# Designing a nanobody against an antitoxin domain

The target is the antitoxin Xre/MbcA/ParS-like toxin-binding domain-containing protein from Burkholderiaceae.

Target sequence: MAKAHDSGKTPLSAQDEVPAEVMEALVALVQRMVAESGDPIGFDARQWLNRWLRGPVPALGGRLPVEFLHTPDGVVQITRILAGMQTGAYQ

Starting nanobody, numbered sequentially: QVQLQESGGGLVQAGSSLRLACAATGSSIDSYAMGWYRQAPGKQRGMVAIITVFGRTNYADSVKGRFTISRDNAKNTVYLQMNSLKPEDTATYYCHAADYGSGDSYEGLITYWGQGTQVTVSS

The two are predicted to dock like this:
């Protein structure tokens, strides 16, 4: 991780850091999805998540996923988006 | 935001192989689901192969075992390896990207299409 310790330092509130338990759950989820796909070697789930959580997402109205990770409902919402990338509506 | 350009099509004999490439510019594809679709004259555009952000693949029944989709995020490119080509594979092949990571609407996916590349398989 390029910023091992203070990954939530956008101009958002101090509560925009990812809670450690939530981050580990999301890493495990992404790792499982990569493993299901048959190529877990070479995919760095933590690095990918650090980038993705801090980029605008259309399903969130262009807001950042990290903004949602301090409530249970927000974590469910982010988890559904991630799962959708794998079970996904391909159109 | 992302532009897709297909290449690698052509005229080949049945039983031959081709490899299509889809080069993306304007945005990284590492958060995009990618796919190949094809359309023969007078037919609807149909799914050929899809690869998710995390690498899960799905294929149309008619191409399973013969075609392989892959992605190379470092080169911002998606490939379709087409083996054992048949005349019924003749079509324009289109690259497709579905954007979960950015866009102008949170209600659904934003999708992008390439211009297409022609594959013609003679008997």

All structures and binding outcomes here are computed predictions, not assay measurements.

## CDR2 and its neighbours

What does A33I/V53I do to the starting binder, the first incumbent? The pair is predicted to be severely damaging. Binder V53 originally rests against target W48 and M85, while binder A33 has no lasting partner. The variant cannot be placed reliably, so crowding by isoleucine is only a guess.

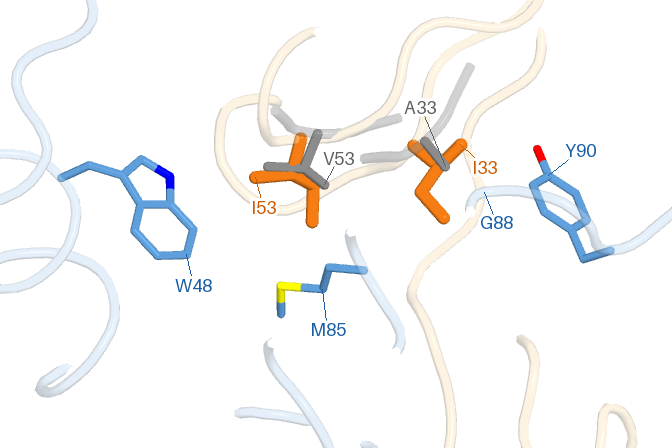
Binder A33I/V53I, with old side chains gray and new ones orange, beside target W48, M85 and Y90 in blue. Dashes in these pictures mark polar contacts in a single prediction; the description keeps to bonds found in a majority of the models.

How does R56K/H96R fare? It is predicted to be advantageous and becomes the incumbent. Binder K56 preserves a backbone hydrogen bond to target S37 and contact with target Q86. Binder R96, longer than the unengaged histidine, hydrogen-bonds to the backbone of target Y90 and Q91, and binder D99 now meets target P58. These additions may explain the gain, though neither substitution is isolated.

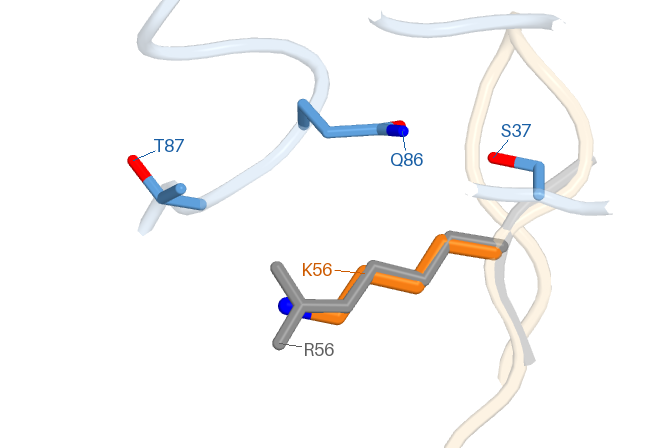
Binder R56K beside target S37, Q86 and T87.

What follows from V53I/N58I? This trial is predicted to be highly damaging. Binder I53 keeps target W48 but loses M85, and binder position 58 gives up a faint contact with target Y90. Binder F54 also loses its backbone hydrogen bond to target S37, suggesting a shifted loop.

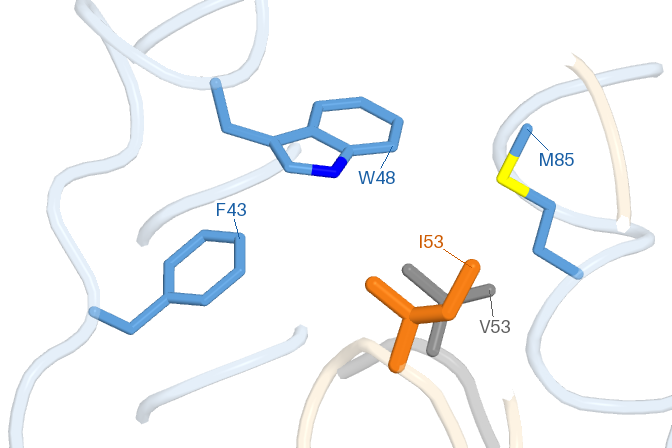
Binder V53I near target F43, W48 and M85.

What is the effect of F54N/S102D? It is predicted to be severely damaging, and no dependable complex emerges. Binder F54 normally fills a pocket of target V30, M33, V34, F43, W48, M85 and Q86, whereas binder S102 only grazes target A59 and I81. Small, polar asparagine probably suits that largely hydrophobic pocket poorly.

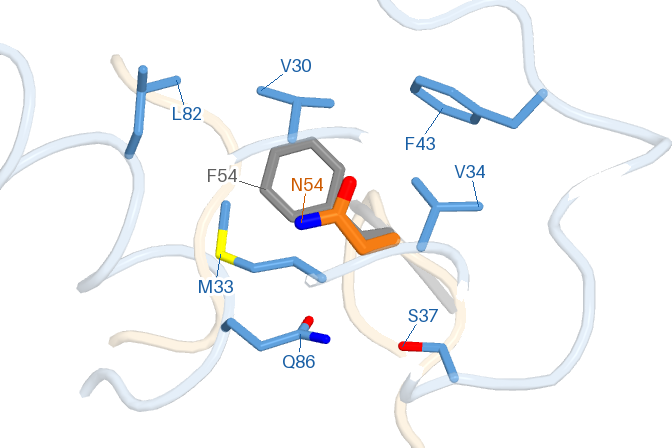
Binder F54N, overlaid on the earlier pose, among target V30, M33, V34 and F43.

## The surface around target M85 and Y90

How does Y100N/G101W in CDR3 compare? It is predicted to be tolerated, with about the same standing, so the incumbent stays. Binder position 100 trades contact with target M85 and G88 for a backbone hydrogen bond to target Y90. Binder W101 lies against target I81 and M85, but binder D99 leaves target P58. The gains and losses may cancel.

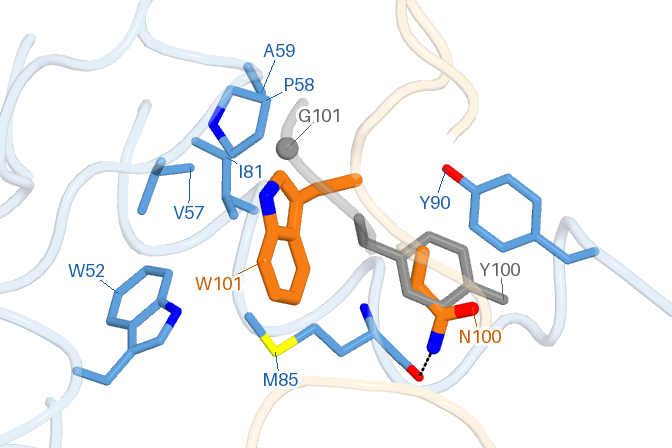
Binder Y100N/G101W beside target I81, M85 and Y90.

What happens with Y32K/A33S/V53P, spanning CDR1 and CDR2? The set is predicted to be advantageous and is carried forward. Binder position 32 remains unengaged, binder S33 brushes target Y90, and binder P53 retains target M85 without W48. These contacts do not explain the gain, although proline may steady CDR2.

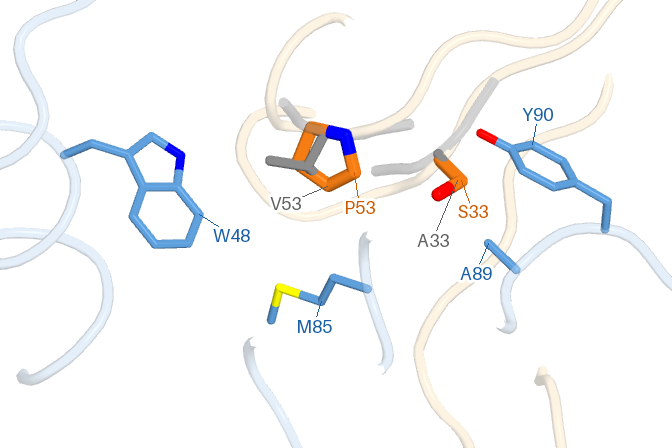
Binder A33S/V53P near target W48, M85 and Y90.

Where does S33Y/I50R lead? It is predicted to be strongly damaging. Binder Y33 gains hydrogen bonds to the backbone of target G84, M85 and G88, but binder position 50 abandons target Y90 and only skims Q91. Replacing a nonpolar contact with a bulky, charged group may outweigh the new bonds.

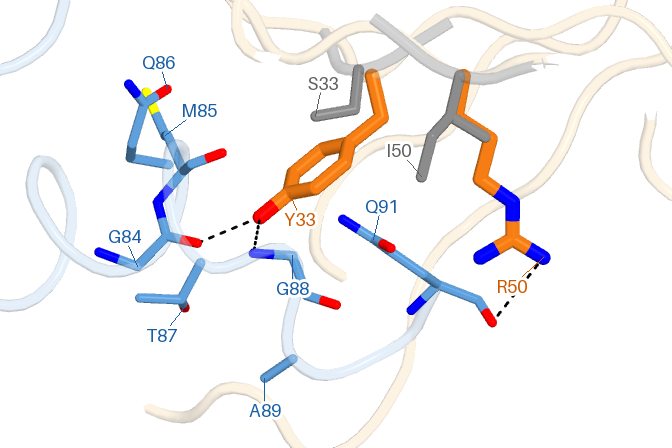
Binder S33Y/I50R with target G84, M85, G88 and Q91.

What about P53Q/A98L/S102N? The combination is predicted to be severely damaging. It replaces the proline against target M85, an unengaged CDR3 alanine and a serine grazing target A59. Glutamine may be too long or polar beside the methionine, but no reliable structure shows the cause.

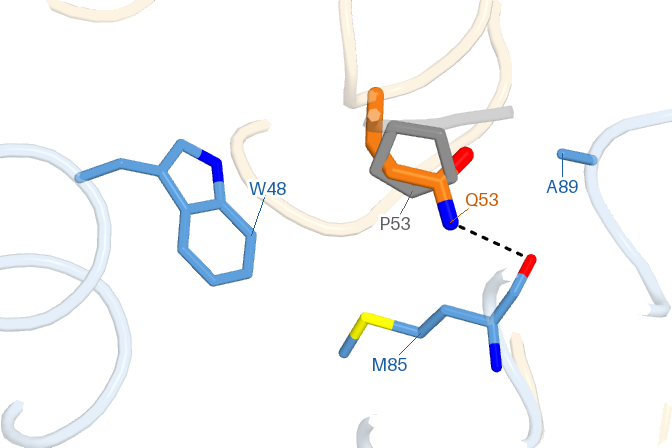
Binder P53Q near target W48, M85 and A89.

## The CDR2 pocket and its rim

How does the binder respond to T52F/K56Q? These substitutions are predicted to be highly damaging, leaving its placement uncertain. Binder T52 and K56 both contact target Q86 in the incumbent. Phenylalanine adds bulk and lacks threonine's hydroxyl, so it may disrupt the hydrogen bond from binder position 52 to that glutamine.

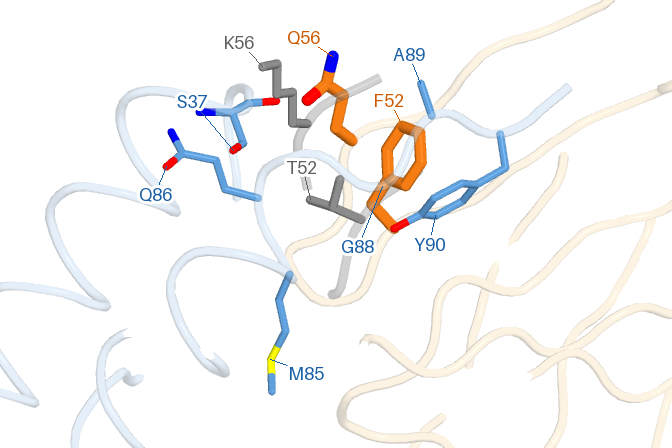
Binder T52F/K56Q beside target S37, Q86 and Y90.

What comes of G55K/K56T/R96L? This trial is predicted to be strongly damaging. Binder K55 gains a salt bridge to target D39, and binder T56 hydrogen-bonds to target Q86. However, the backbone bond from binder position 56 to target S37 disappears, binder L96 loses target Q91, and binder F54 loses target F43. The rim contacts may come at the expense of overall fit.

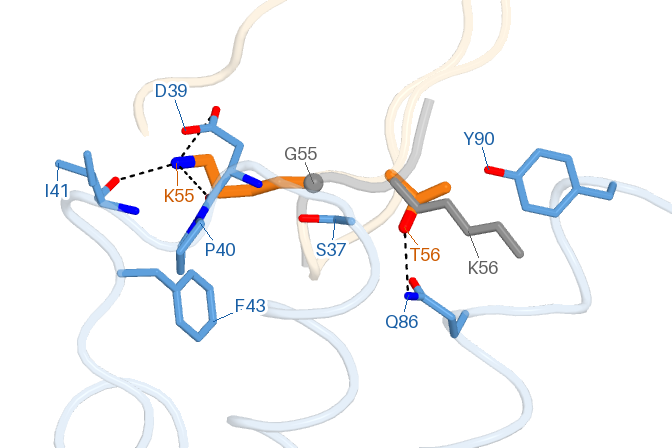
Binder G55K/K56T with target S37, D39, F43 and Q86.

How does F54V/D99Y turn out? It is predicted to be severely damaging, with no trustworthy arrangement of the chains. Valine probably underfills the pocket, but the second substitution also alters the binder residue touching target P58, so either could contribute.

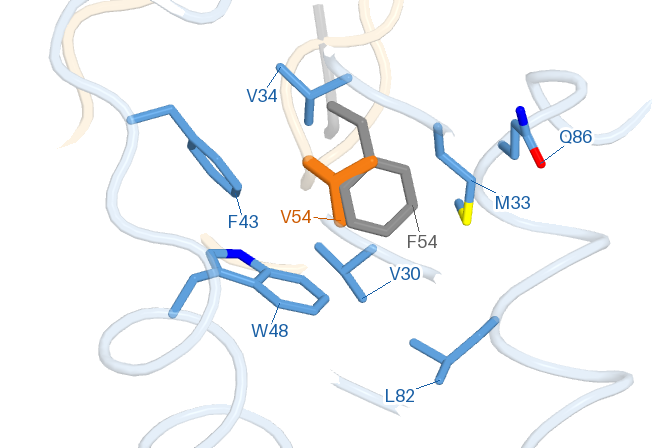
Binder F54V among target V30, M33, F43 and W48.

And F54Y/Y100K? The pair is predicted to be highly damaging, and the complex is unresolved. The added hydroxyl at binder position 54 may be costly to bury, while lysine replaces the ring that leans on target G84.

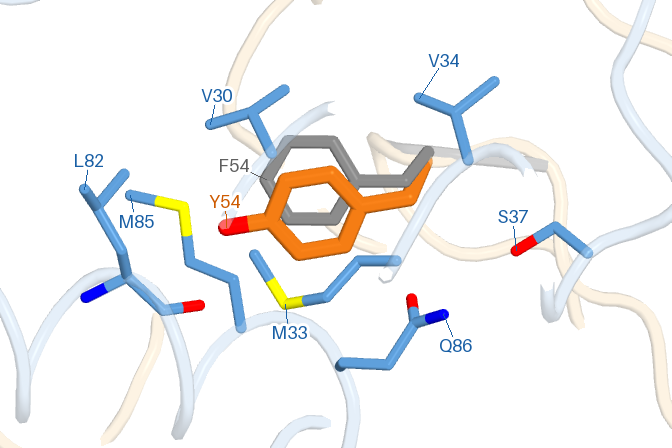
Binder F54Y, overlaid on the earlier pose, near target V30, M33, V34 and M85.

What does I51M/T52L/F54M bring? It is predicted to be severely damaging and yields no credible placement. Binder I51 has no regular target partner, but leucine cannot reproduce threonine's side-chain hydrogen bond to target Q86, and flexible methionine may fill the pocket less well than a flat ring.

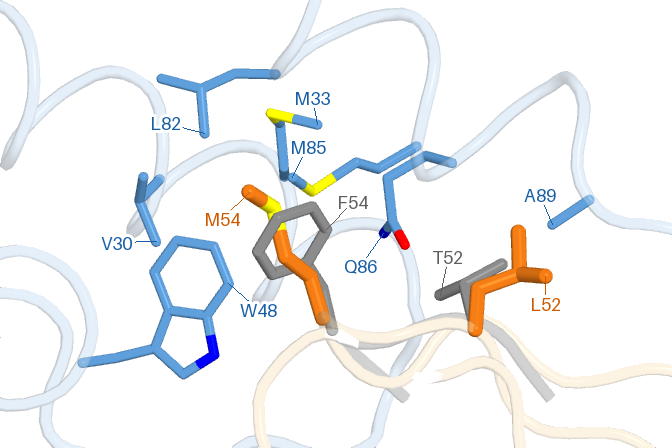
Binder T52L/F54M beside target M33, W48, M85 and Q86.

## CDR3 and CDR1

What is the result of Y100L/D104G? The pair is predicted to be advantageous and joins the incumbent. Binder L100 contacts target M85 as well as G84, which the tyrosine already met, and previously unengaged binder position 104 now skims target A59 and I81. Binder G103 gains a backbone-to-backbone hydrogen bond with target A59, and binder Y106 reaches target G88. Leucine's nonpolar surface and glycine's flexibility may together settle CDR3.

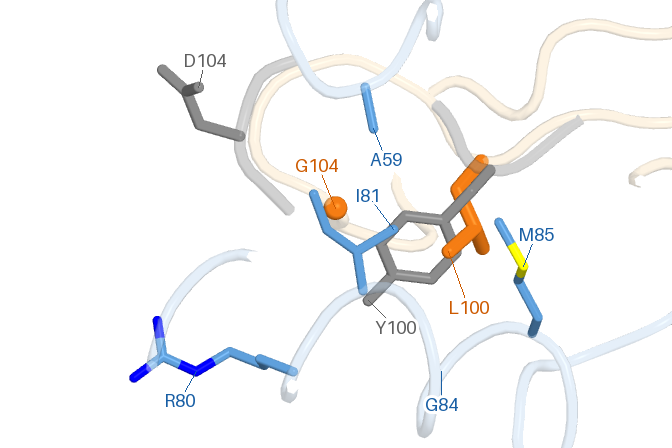
Binder Y100L/D104G near target A59, I81, G84 and M85.

How does S31N/G101E/L109H perform? It is predicted to be damaging. Binder E101 meets target M85 and binder H109 meets target Y90, but binder N31 and P53 no longer touch that methionine. Binder D99 and L100 also lose target P58 and G84, respectively. Accommodating glutamate on a nonpolar surface may displace its neighbours.

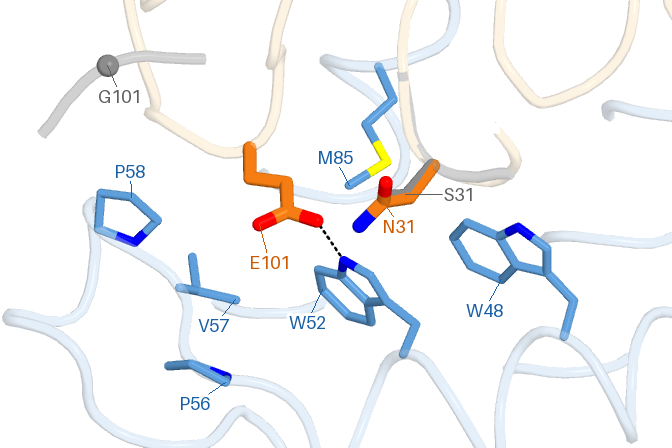
Binder S31N/G101E near target W48, W52, P58 and M85, with the old binder overlaid on the new pose.

What happens under D30I/P53K? This trial is predicted to be strongly damaging and gives no dependable complex. Binder D30 has a salt bridge with target R51, which isoleucine cannot form, and a backbone hydrogen bond to target W48. Lysine would also bring charge beside target M85, so both substitutions are suspect.

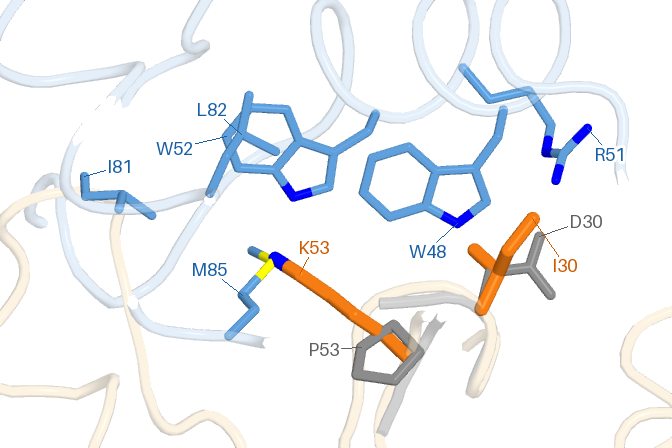
Binder D30I/P53K, overlaid on the earlier pose, beside target W48, R51 and M85.

Where does G101I/Y106T leave the design? The substitutions are predicted to be damaging. Binder I101 only brushes target P58 and A59. Binder Y106 lies against target G84 and G88 and hydrogen-bonds to their backbone, whereas the shorter threonine makes no lasting contact, a plausible source of the decline.

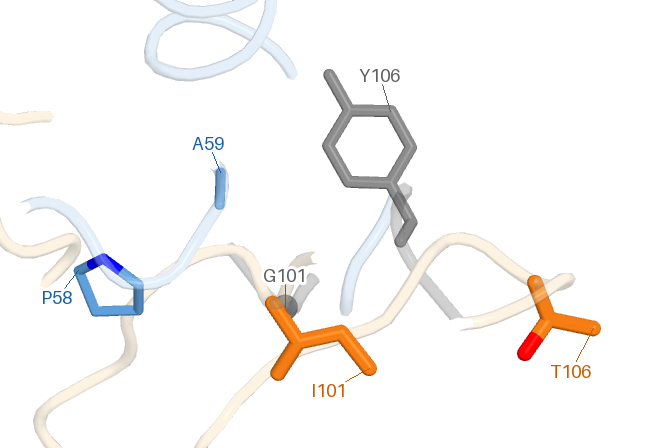
Binder G101I/Y106T near target P58 and A59, with the old binder overlaid on the new pose.

## Around target W48 and M85

How does S31T/F54L/L100M fare? It is predicted to be highly damaging. Binder T31 draws closer to target W52, and binder M100 keeps target G84 and M85. Binder L54 stays in the pocket but loses target F43 and M85, and the backbone bonds from binder positions 54 and 56 to target S37 vanish. Hydrophobicity alone seems insufficient here.

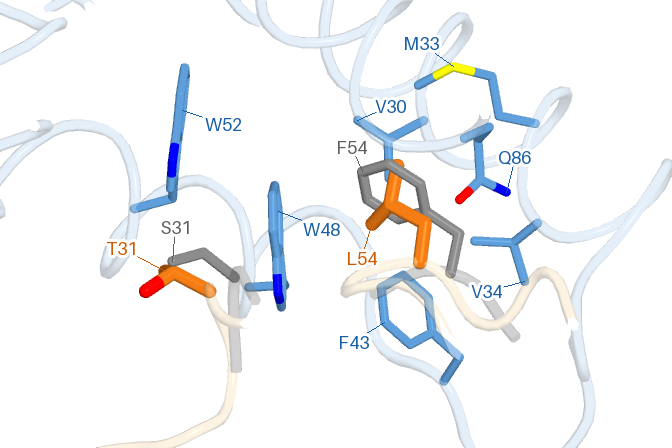
Binder S31T/F54L among target V30, F43, W48 and W52.

What does P53L/F54Y do? The pair is predicted to be severely damaging, and the binder cannot be positioned with confidence. Enlarging the residue against target M85 while adding a hydroxyl to the pocket ring may overcrowd the site.

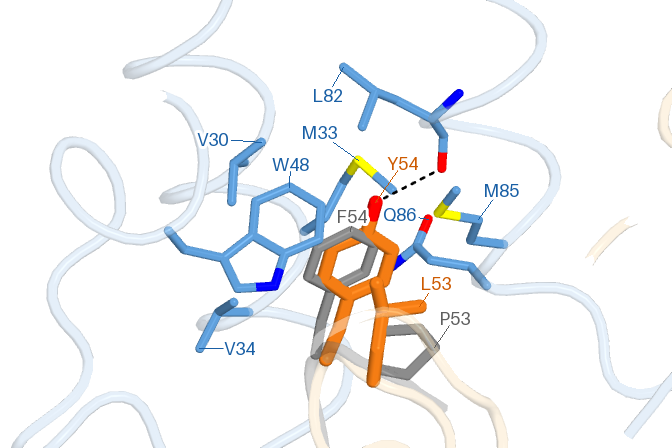
Binder P53L/F54Y beside target V30, M33, W48 and M85.

## The whole interface

The best design carries Y32K/A33S/V53P/R56K/H96R/Y100L/D104G. It is predicted to be far better than the start, with a confidently modelled interface.

Final sequence: QVQLQESGGGLVQAGSSLRLACAATGSSIDSKSMGWYRQAPGKQRGMVAIITPFGKTNYADSVKGRFTISRDNAKNTVYLQMNSLKPEDTATYYCRAADLGSGGSYEGLITYWGQGTQVTVSS

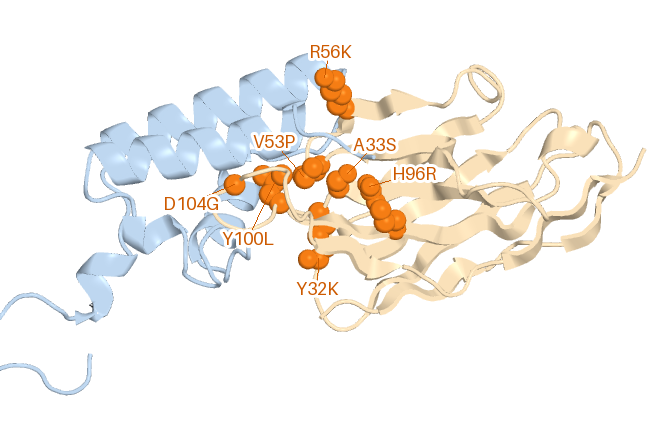
The final complex, with the target pale blue, the binder pale orange and side chains that differ from the start as orange spheres.

Because substitutions always come in groups, preferences at single positions are inferences. In CDR2, the predictions favor binder F54 in the hydrophobic pocket, a compact residue such as binder P53 against target M85, and nonpolar binder I50 against target Y90. At the rim, they favor binder T52's hydroxyl toward target Q86 and intact backbone bonds to target S37.

In CDR1, they favor acidic binder D30 opposite target R51 and a small residue at binder position 33. In CDR3, they favor the long binder R96 near target Y90 and Q91, nonpolar binder L100 over target G84 and M85, flexible glycines near target A59, and binder Y106's ring and hydroxyl at target G84 and G88.

The predictions disfavor replacing binder F54, enlarging binder positions 33, 52 or 53, and adding hydrogen bonds or salt bridges at the cost of established packing.